The target is a MarR family winged helix-turn-helix transcriptional regulator from Paludisphaera rhizosphaerae, possibly just one domain of it, and the design is a 67-residue minibinder.

Target sequence: MHIETATVQRGDLANAVSTARLIAGSAGVLAVLSRGPATAVRIADEAGFLASNVPSKLARLHAAGVVDFVTVPSGGRYGRKYIYSITPYGAELWRATRHLASNAPRRSS

Starting binder: RRRRLRRRFRRLIRERFPGFDFDRFADAVRSGNDEEAIDLLLSLAQDQFDSKEEAIIVAIQFVILLQ

Co-folded model of the target and the binder:
């Protein structure tokens, strides 16, 4: 059997473009998570975002496989909280982006 | 200003993928024409990569760099 050539479909590339734009637009979130796991509140605080804007970014990053989370019991009786982490896949993409960015800084020359 | 770095990146892409119209691809990405960008990536991915996963990762990296 032979399946040596990539069988990339249009949907795969549409998803790739969407993921790339999401990562570029979520640099603050990913910078925090590159330093270690964090809650959404901690991410918003460290990255300087309004707390209301962070959950949607995290949900999209999770759907793209860039971040993951675990649920832990909170200190409250009924509470659970999500602790987010960057995935190995997300870390690979994030590190490559930072490497390229350090050699090709933002425009403004 | 990173005109020199963008030019170096463009040159590297031309050397590695000589049939790829990088200028057209870059214009499509920067103008938000994702349909055109996808068409160009699909053409590149058909015969230039050893695996589907490699093609997807490279596509992501190309688009991120152009943001």
């Amino acid at each position: 059997m032979h399946i040596e050539t990539a069988t990339v479909q249009r949907g795969d590339l549409a998803n790739a473009v969407s993921t790339a734009r999401l990562i570029a637009g979520s640099a603050g979130v990913l910078a925090v998570l590159s330093r270690g796991p964090a809650t959404a509140v901690r991410i918003a605080d460290e990255a300087g975002f309004l707390a209301s804007n962070v959950p949607s970014k995290l949900a999209r990053l999770h759907a793209a496989g860039v971040v993951d989370f675990v649920t832990v019991p909170s200190g409250g009786r009924y509470g659970r909280k999500y602790i987010y982490s960057i995935t190995p896949y997300g870390a690979e993409l994030w590190r490559a982006t930072r490497h390229l960015a350090s050699n090709a800084p933002r425009r403004s020359s | 200003r990173r005109r020199r770095l963008r030019r170096r990146f463009r040159r590297l892409i031309r050397e590695r993928f000589p049939g790829f119209d990088f200028d057209r691809f870059a214009d499509a990405v920067r103008s938000g024409n994702d349909e055109e960008a996808i068409d160009l990536l699909l053409s590149l991915a058909q015969d230039q990569f050893d695996s589907k996963e490699e093609a997807i990762i490279v596509a992501i990296q190309f688009v991120i760099l152009l943001q």

The binder rests mainly on its third and fourth helices. Helix 3 covers target Val8, Leu13 and Ala14, while helix 4 lies across target Ala16, Ala20, Ile23, Leu93, Ala96 and Thr97. Salt bridges join binder Asp34 to target Arg21, binder Glu35 and Asp39 to target Arg10, and binder Lys52 to target Asp12.

All structures and binding outcomes here come from computation, and none has been measured. Each mutant carries two binder replacements and is compared with the running best, initially the starting design.

Q: Asp34Thr with Leu41Phe: keep or toss, binding-wise?

A: Toss; predicted binding worsens sharply. The mutant has no reliable pose, so its contacts are unknown. Threonine cannot replace the salt bridge to target Arg21, and phenylalanine may be too bulky where Leu41 meets target Leu13.

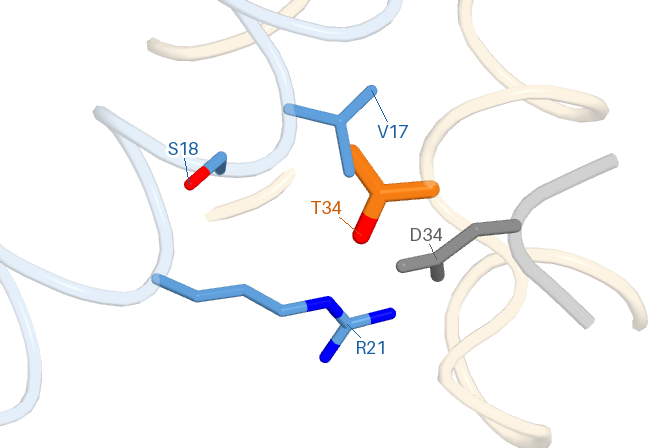
Asp34Thr, overlaid on the earlier pose near target Val17, Ser18 and Arg21, with the old side chain gray, the new one orange and target residues blue. Each close-up shows one of several predicted models, with close polar atoms joined by dashes; some don't hold up in repeat predictions, and the text doesn't count them.

Q: Consider Leu41Arg with Gln46Val. Does the pair raise, lower or preserve predicted binding?

A: It lowers it greatly, again leaving the pose uncertain. Gln46 only grazes target Val8, so the likelier cause is a charge replacing the leucine against hydrophobic target Leu13.

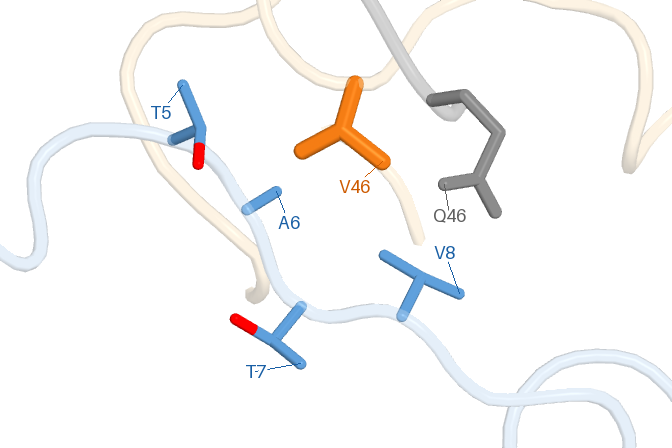
Gln46Val, overlaid on the earlier pose near target Thr7 and Val8.

Q: True or false: the Gln46Arg, Ser51Asn mutant is predicted to bind less tightly than the running best.

A: False; modelled binding is roughly equal. Neither new side chain holds on to the target, and the old ones, in helix 3 and the following loop, offered little. Binder Ala45 loses target Val8 at no evident cost.

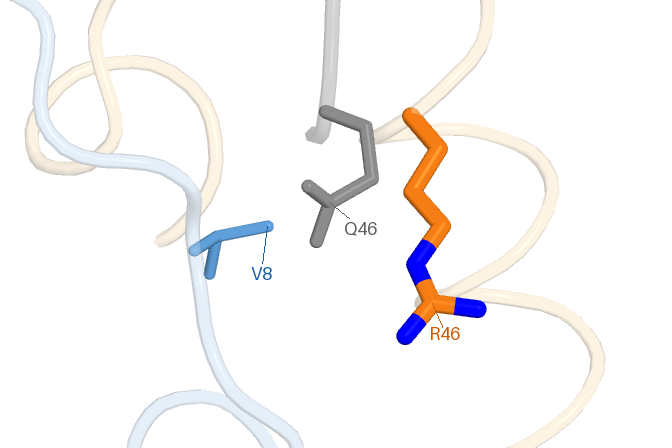
Gln46Arg beside target Val8.

Q: How do Arg1Leu and Lys52Ala alter the interaction with the target?

A: The computed interaction is diminished. Position 1 makes no lasting contact either way. In helix 4, Ala52 still reaches target Val8 but gives up the salt bridge to target Asp12, the probable source of the loss.

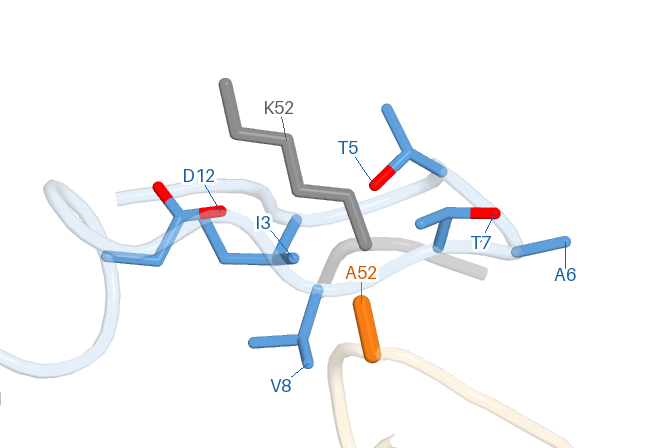
Lys52Ala near target Val8 and Asp12.

Q: Is the Leu5Phe, Ile60Val mutant a stronger binder?

A: No, it is predicted to bind about as well. Val60 retains isoleucine's contacts with target Ala16, Ala20 and Leu93, so a slightly smaller hydrophobic group seems sufficient. Phe5, in helix 1, merely brushes target Leu100.

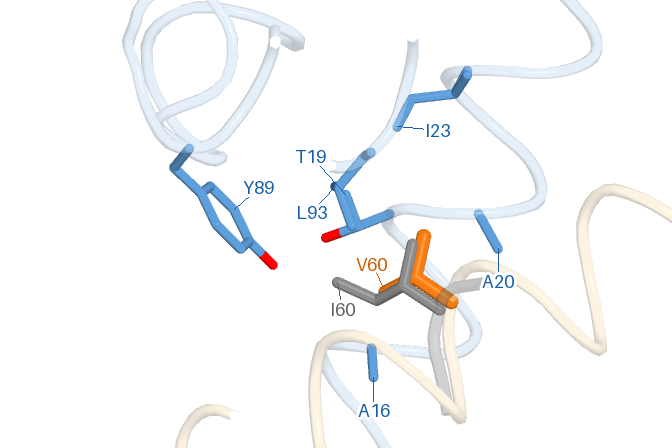
Ile60Val among target Ala16, Ala20 and Leu93.

Q: Glu35Pro with Ile64Val: keep or toss?

A: Either; predicted binding is essentially unaffected, so the running best stands. Pro35 preserves the backbone hydrogen bond to target Arg10 without the salt bridge, perhaps dispensable with binder Asp39 nearby. Val64 loses target Ile23 but holds Ala20 and Thr97.

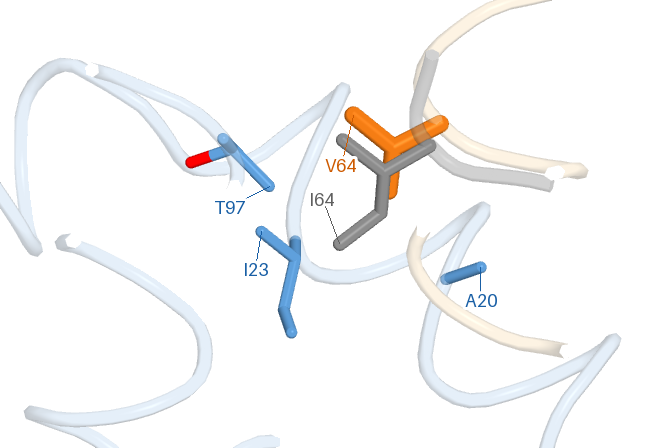
Ile64Val facing target Ala20, Ile23 and Thr97.

Q: Consider Val29Asp with Asp50Arg. What happens to predicted binding?

A: It falls. Position 29, in helix 2, trades a backbone hydrogen bond to target Arg21 for a salt bridge, and loop residue Arg50 grazes target Ala6. The contacts do not explain the loss, though a second acid near binder Asp34 may be unfavorable.

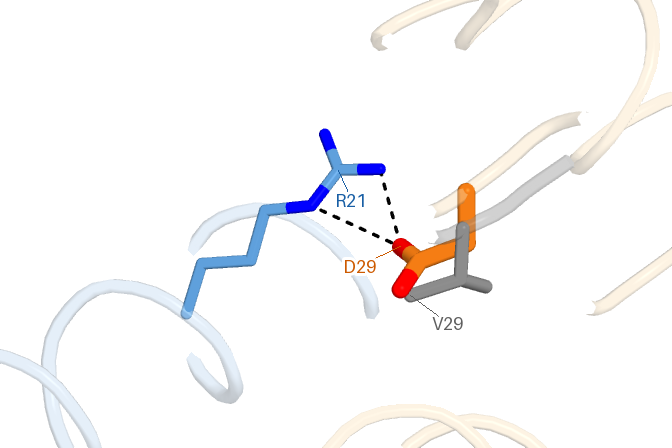
Val29Asp beside target Arg21.

Q: True or false: Asp34Ser with Leu42Ala loosens binding.

A: True, the mutant is predicted to bind less tightly. Ser34 drops the salt bridge to target Arg21. Ala42 only just reaches target Leu13, where leucine covered both that residue and Val8. Either loss in helix 3 could be responsible.

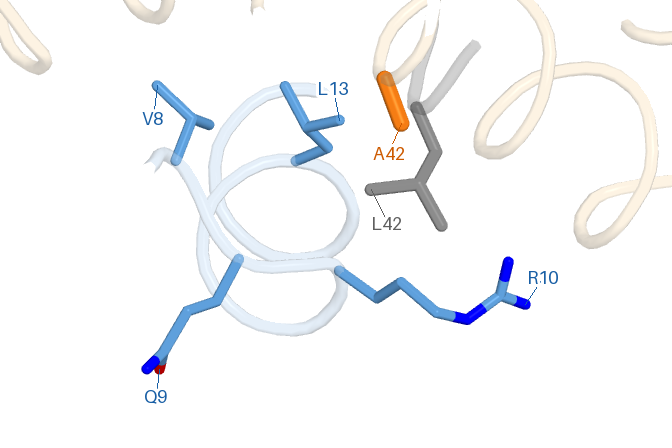
Leu42Ala near target Val8 and Leu13.

Q: How do Arg6Tyr and Ala59Val alter the interaction?

A: The modelled interaction is greatly enhanced, and this mutant becomes the running best. Val59, in helix 4, sits against target Ala16, which alanine scarcely reached. Position 6 makes no stable target contact before or after, but tyrosine might steady helix 1. Binder Arg2 and Gln61 gain hydrogen bonds to the target backbone at Leu100 and Ala96 respectively, and binder Ile64 reaches target Leu100. The credit cannot be divided between the replacements.

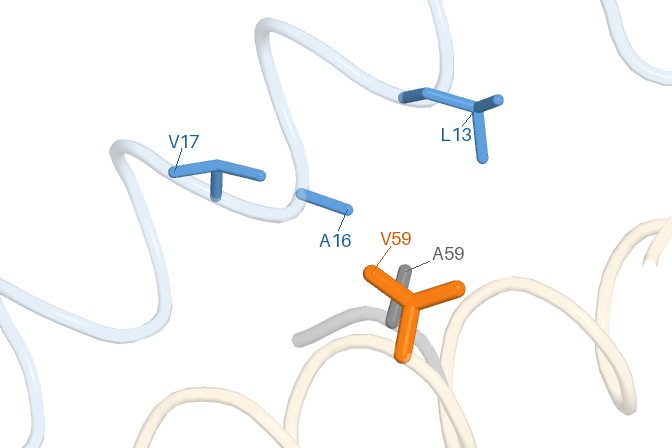
Ala59Val facing target Leu13, Ala16 and Val17.

Q: Is the Ile38Val, Leu42Met mutant a stronger binder?

A: No, its computed binding is about the same. Both positions still lie against target Arg10 and Leu13, and Val38 retains target Ala14. This patch appears to accept modest hydrophobic exchanges.

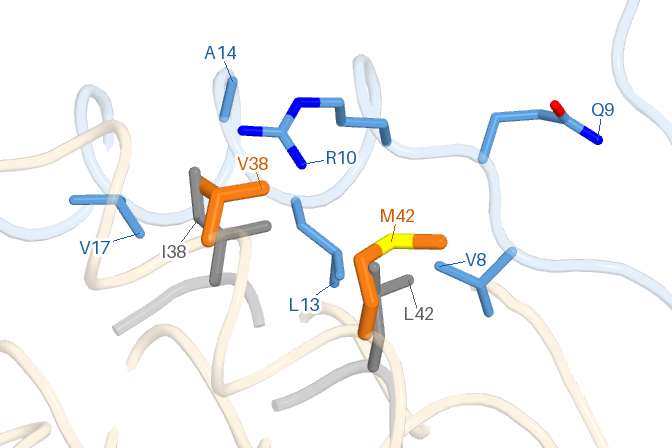
Ile38Val and Leu42Met against target Arg10, Leu13 and Ala14.

Q: Glu35Ser with Asp39Lys: keep or toss?

A: Either; predicted binding holds level, and the running best stays. Lys39 forfeits the salt bridge to target Arg10, while Ser35 forms a hydrogen bond to that arginine, which Glu35 now hardly reaches. The new bond may compensate, or the bridge may matter little.

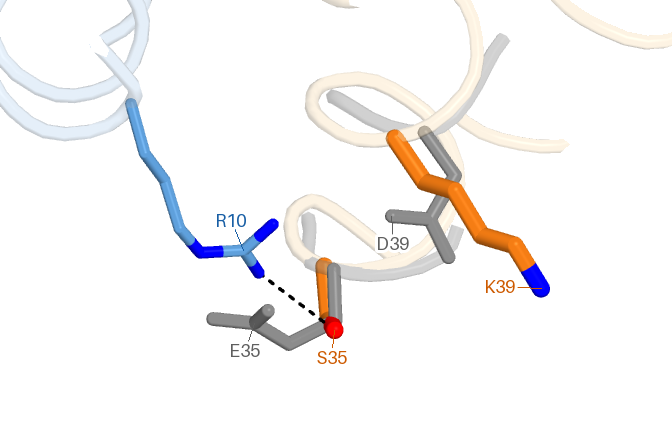
Glu35Ser and Asp39Lys around target Arg10.

Q: Consider Asp34Gln with Gln61His. Is predicted binding raised, lowered or preserved?

A: It is lowered steeply. Gln34 offers target Arg21 a neutral hydrogen bond in place of a salt bridge. His61 touches target Ala96 but loses the hydrogen bond to its backbone and the contact with target Leu100. The binder shifts, and its Arg2 and Leu5 also release that leucine. Two anchors seem to weaken at once.

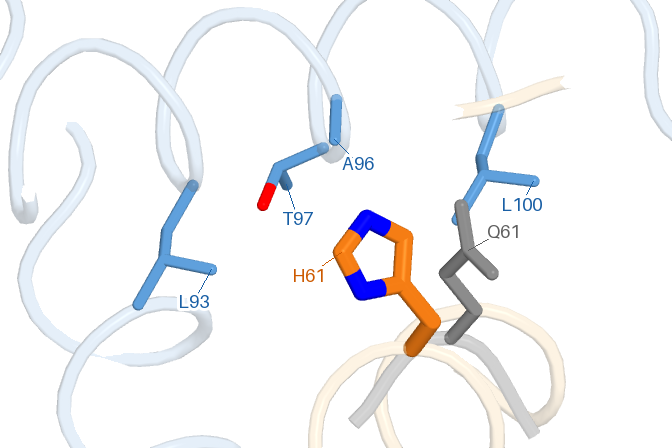
Gln61His near target Ala96 and Leu100.

Q: True or false: the Phe9Leu, Lys52Tyr mutant binds less tightly than the running best.

A: True, by prediction. Tyr52 touches target Ala6, Val8 and Asp12, but its hydrogen bond to the aspartate replaces a salt bridge. Together with Lys52Ala, this suggests the positive charge matters. Leu9 only skims target Leu100, though it could also disturb the binder's own packing.

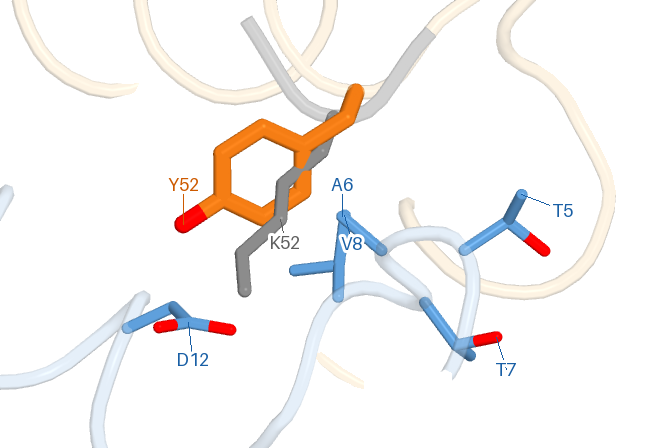
Lys52Tyr near target Ala6, Val8 and Asp12.

Q: How do Leu41Phe and Gln67Glu alter the interaction?

A: The predicted interaction is much diminished. The terminal Glu67 adds a salt bridge to target Arg21 and Phe41 still meets target Leu13, yet binder Val59 loses target Ala16, and binder Arg2 and Ile64 lose target Leu100. Crowding by phenylalanine would fit both Leu41Phe mutants, though neither tests it alone.

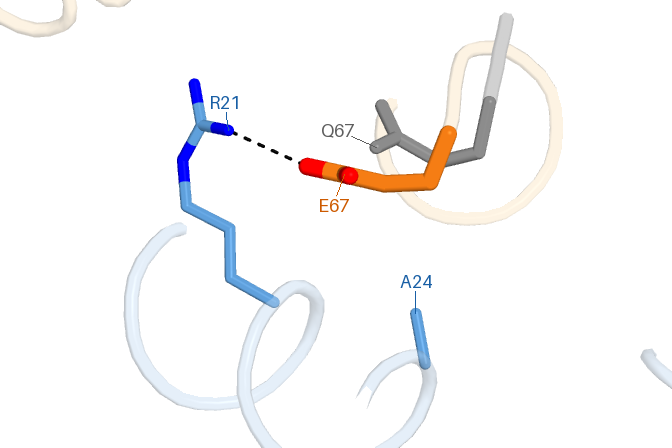
Gln67Glu beside target Arg21 and Ala24.

Q: Is the Phe9Tyr, Glu35Asp mutant a stronger binder?

A: Yes, it is predicted to be stronger, and it becomes the running best. Tyr9 settles against target His99 and Leu100, where phenylalanine had no lasting contact, and binder Ile56 gains target Asp12 and Ala16. Asp35, like glutamate, hardly reaches target Arg10. The tyrosine is thus the likelier contributor, its polar-tipped ring suiting a histidine beside a leucine.

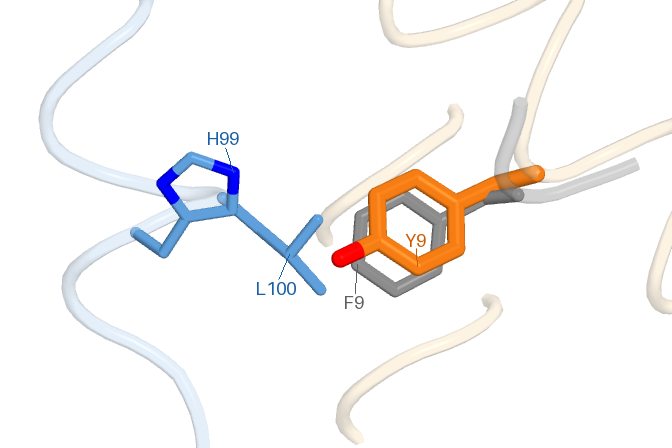
Phe9Tyr beside target His99 and Leu100.

Q: Tyr6Gln with Ile38Val: keep or toss?

A: Toss; computed binding worsens greatly. Val38 retains target Arg10, Leu13 and Ala14, and was tolerated earlier alongside Leu42Met, so suspicion falls on position 6. Neither residue there holds the target, but binder Arg2 loses target Leu100 and binder Tyr9 loses target His99. Tyr6 may help position helix 1.

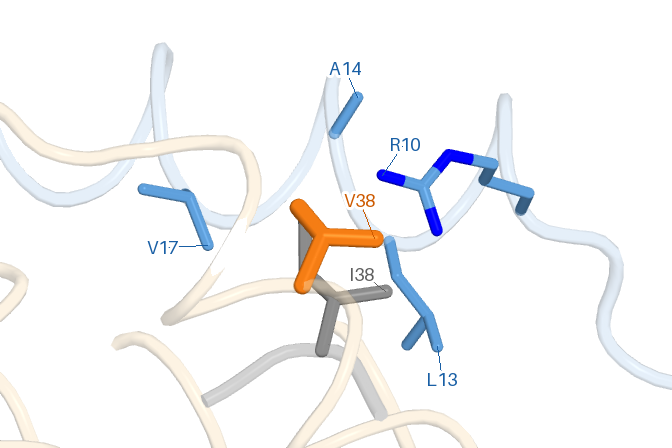
Ile38Val near target Arg10, Leu13 and Ala14.

Q: Consider Ile57Met with Gln67Ala. What happens to predicted binding?

A: It drops sharply. Met57, in helix 4, adds target Leu93 to its contact with Glu92, while Ala67 nearly lets go of target Ala24. Binder Arg2, Tyr9 and Ile56 each lose a contact too. The local changes alone do not explain so large a fall.

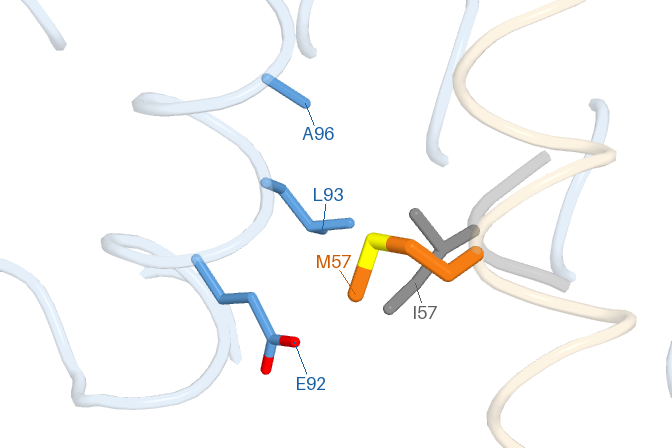
Ile57Met near target Glu92, Leu93 and Ala96.

Q: True or false: Gln46Trp with Ile64Ser loosens binding.

A: True, the mutant is predicted to bind far less tightly. Ile64 nestles among target Ala20, Ile23, Thr97, Leu100 and Ala101, and small, polar serine retains only Thr97. Trp46 leans on target Val8 and Leu13 but sacrifices the hydrogen bond Gln46 now makes to the Val8 backbone. The emptied hydrophobic pocket probably costs more.

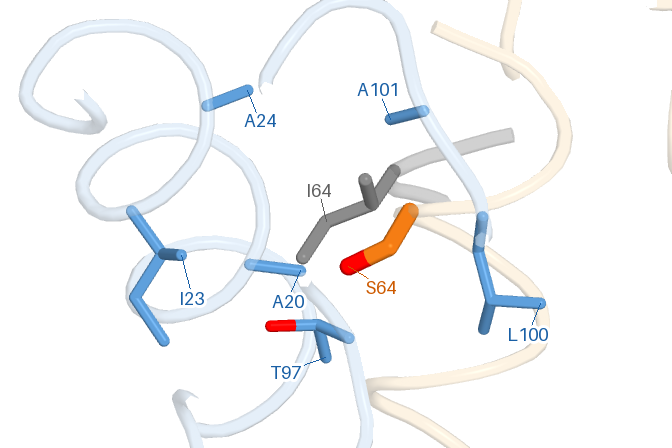
Ile64Ser among target Ala20, Ile23, Thr97, Leu100 and Ala101.

Q: How do Leu5Asp and Leu65Met alter the interaction?

A: The modelled interaction is severely diminished. Leu5 now lies against target His99, Leu100 and Asn103, whereas Asp5 holds none of them, and binder Arg2 and Tyr9 also lose contacts there. Met65 gives up only a glancing touch on target Leu100. A charge on helix 1's hydrophobic face is the more plausible cause.

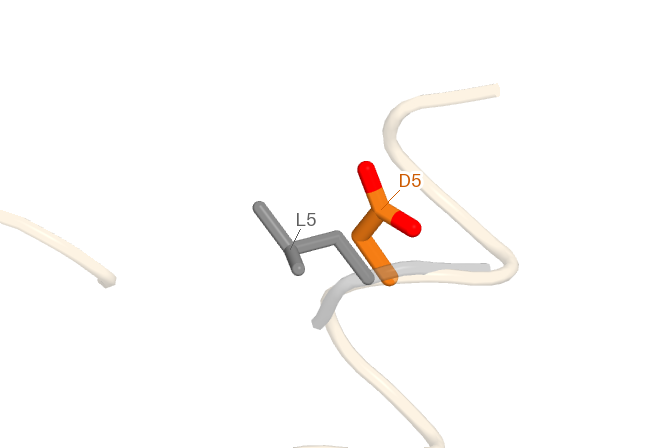
Leu5Asp, with the earlier binder overlaid on the new pose and no target residue near enough to draw.

The best design overall carries Arg6Tyr, Phe9Tyr, Glu35Asp and Ala59Val. It is predicted to bind far better than the starting design, with a confidently modelled interface.

Final binder: RRRRLYRRYRRLIRERFPGFDFDRFADAVRSGNDDEAIDLLLSLAQDQFDSKEEAIIVVIQFVILLQ

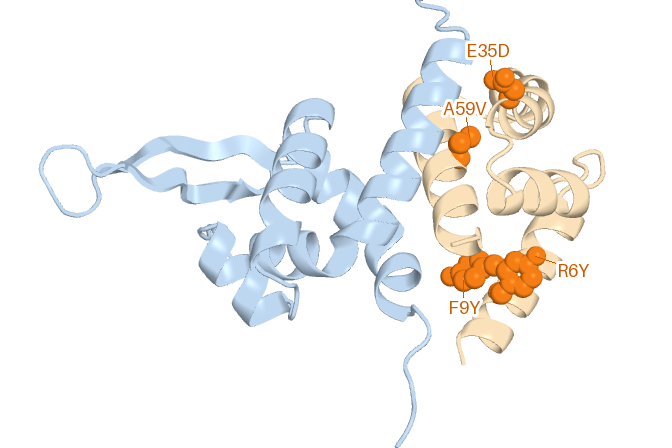
The final complex, with the target pale blue, the binder pale orange and side chains that differ from the start as orange spheres.

Because replacements came in pairs, preferences at single positions are inferences. The predictions favor hydrophobic side chains at binder positions 38 and 42 over target Leu13, and at 59, 60 and 64 along target Ala16, Ala20 and Ile23. They favor helix 1 reaching target His99 and Leu100 through binder Leu5 and Tyr9, apparently supported by Tyr6. The preferred polar anchors are binder Asp34 for target Arg21, binder Lys52 for target Asp12, and binder Gln61 for the target backbone at Ala96. Charge at binder positions 35 and 39 seems negotiable.

The predictions argue against neutralizing binder positions 34 or 52, putting bulk or charge at 41, shrinking 42 to alanine, and placing polar side chains at 5 or 64. An added salt bridge to target Arg21 is no guarantee of better predicted binding.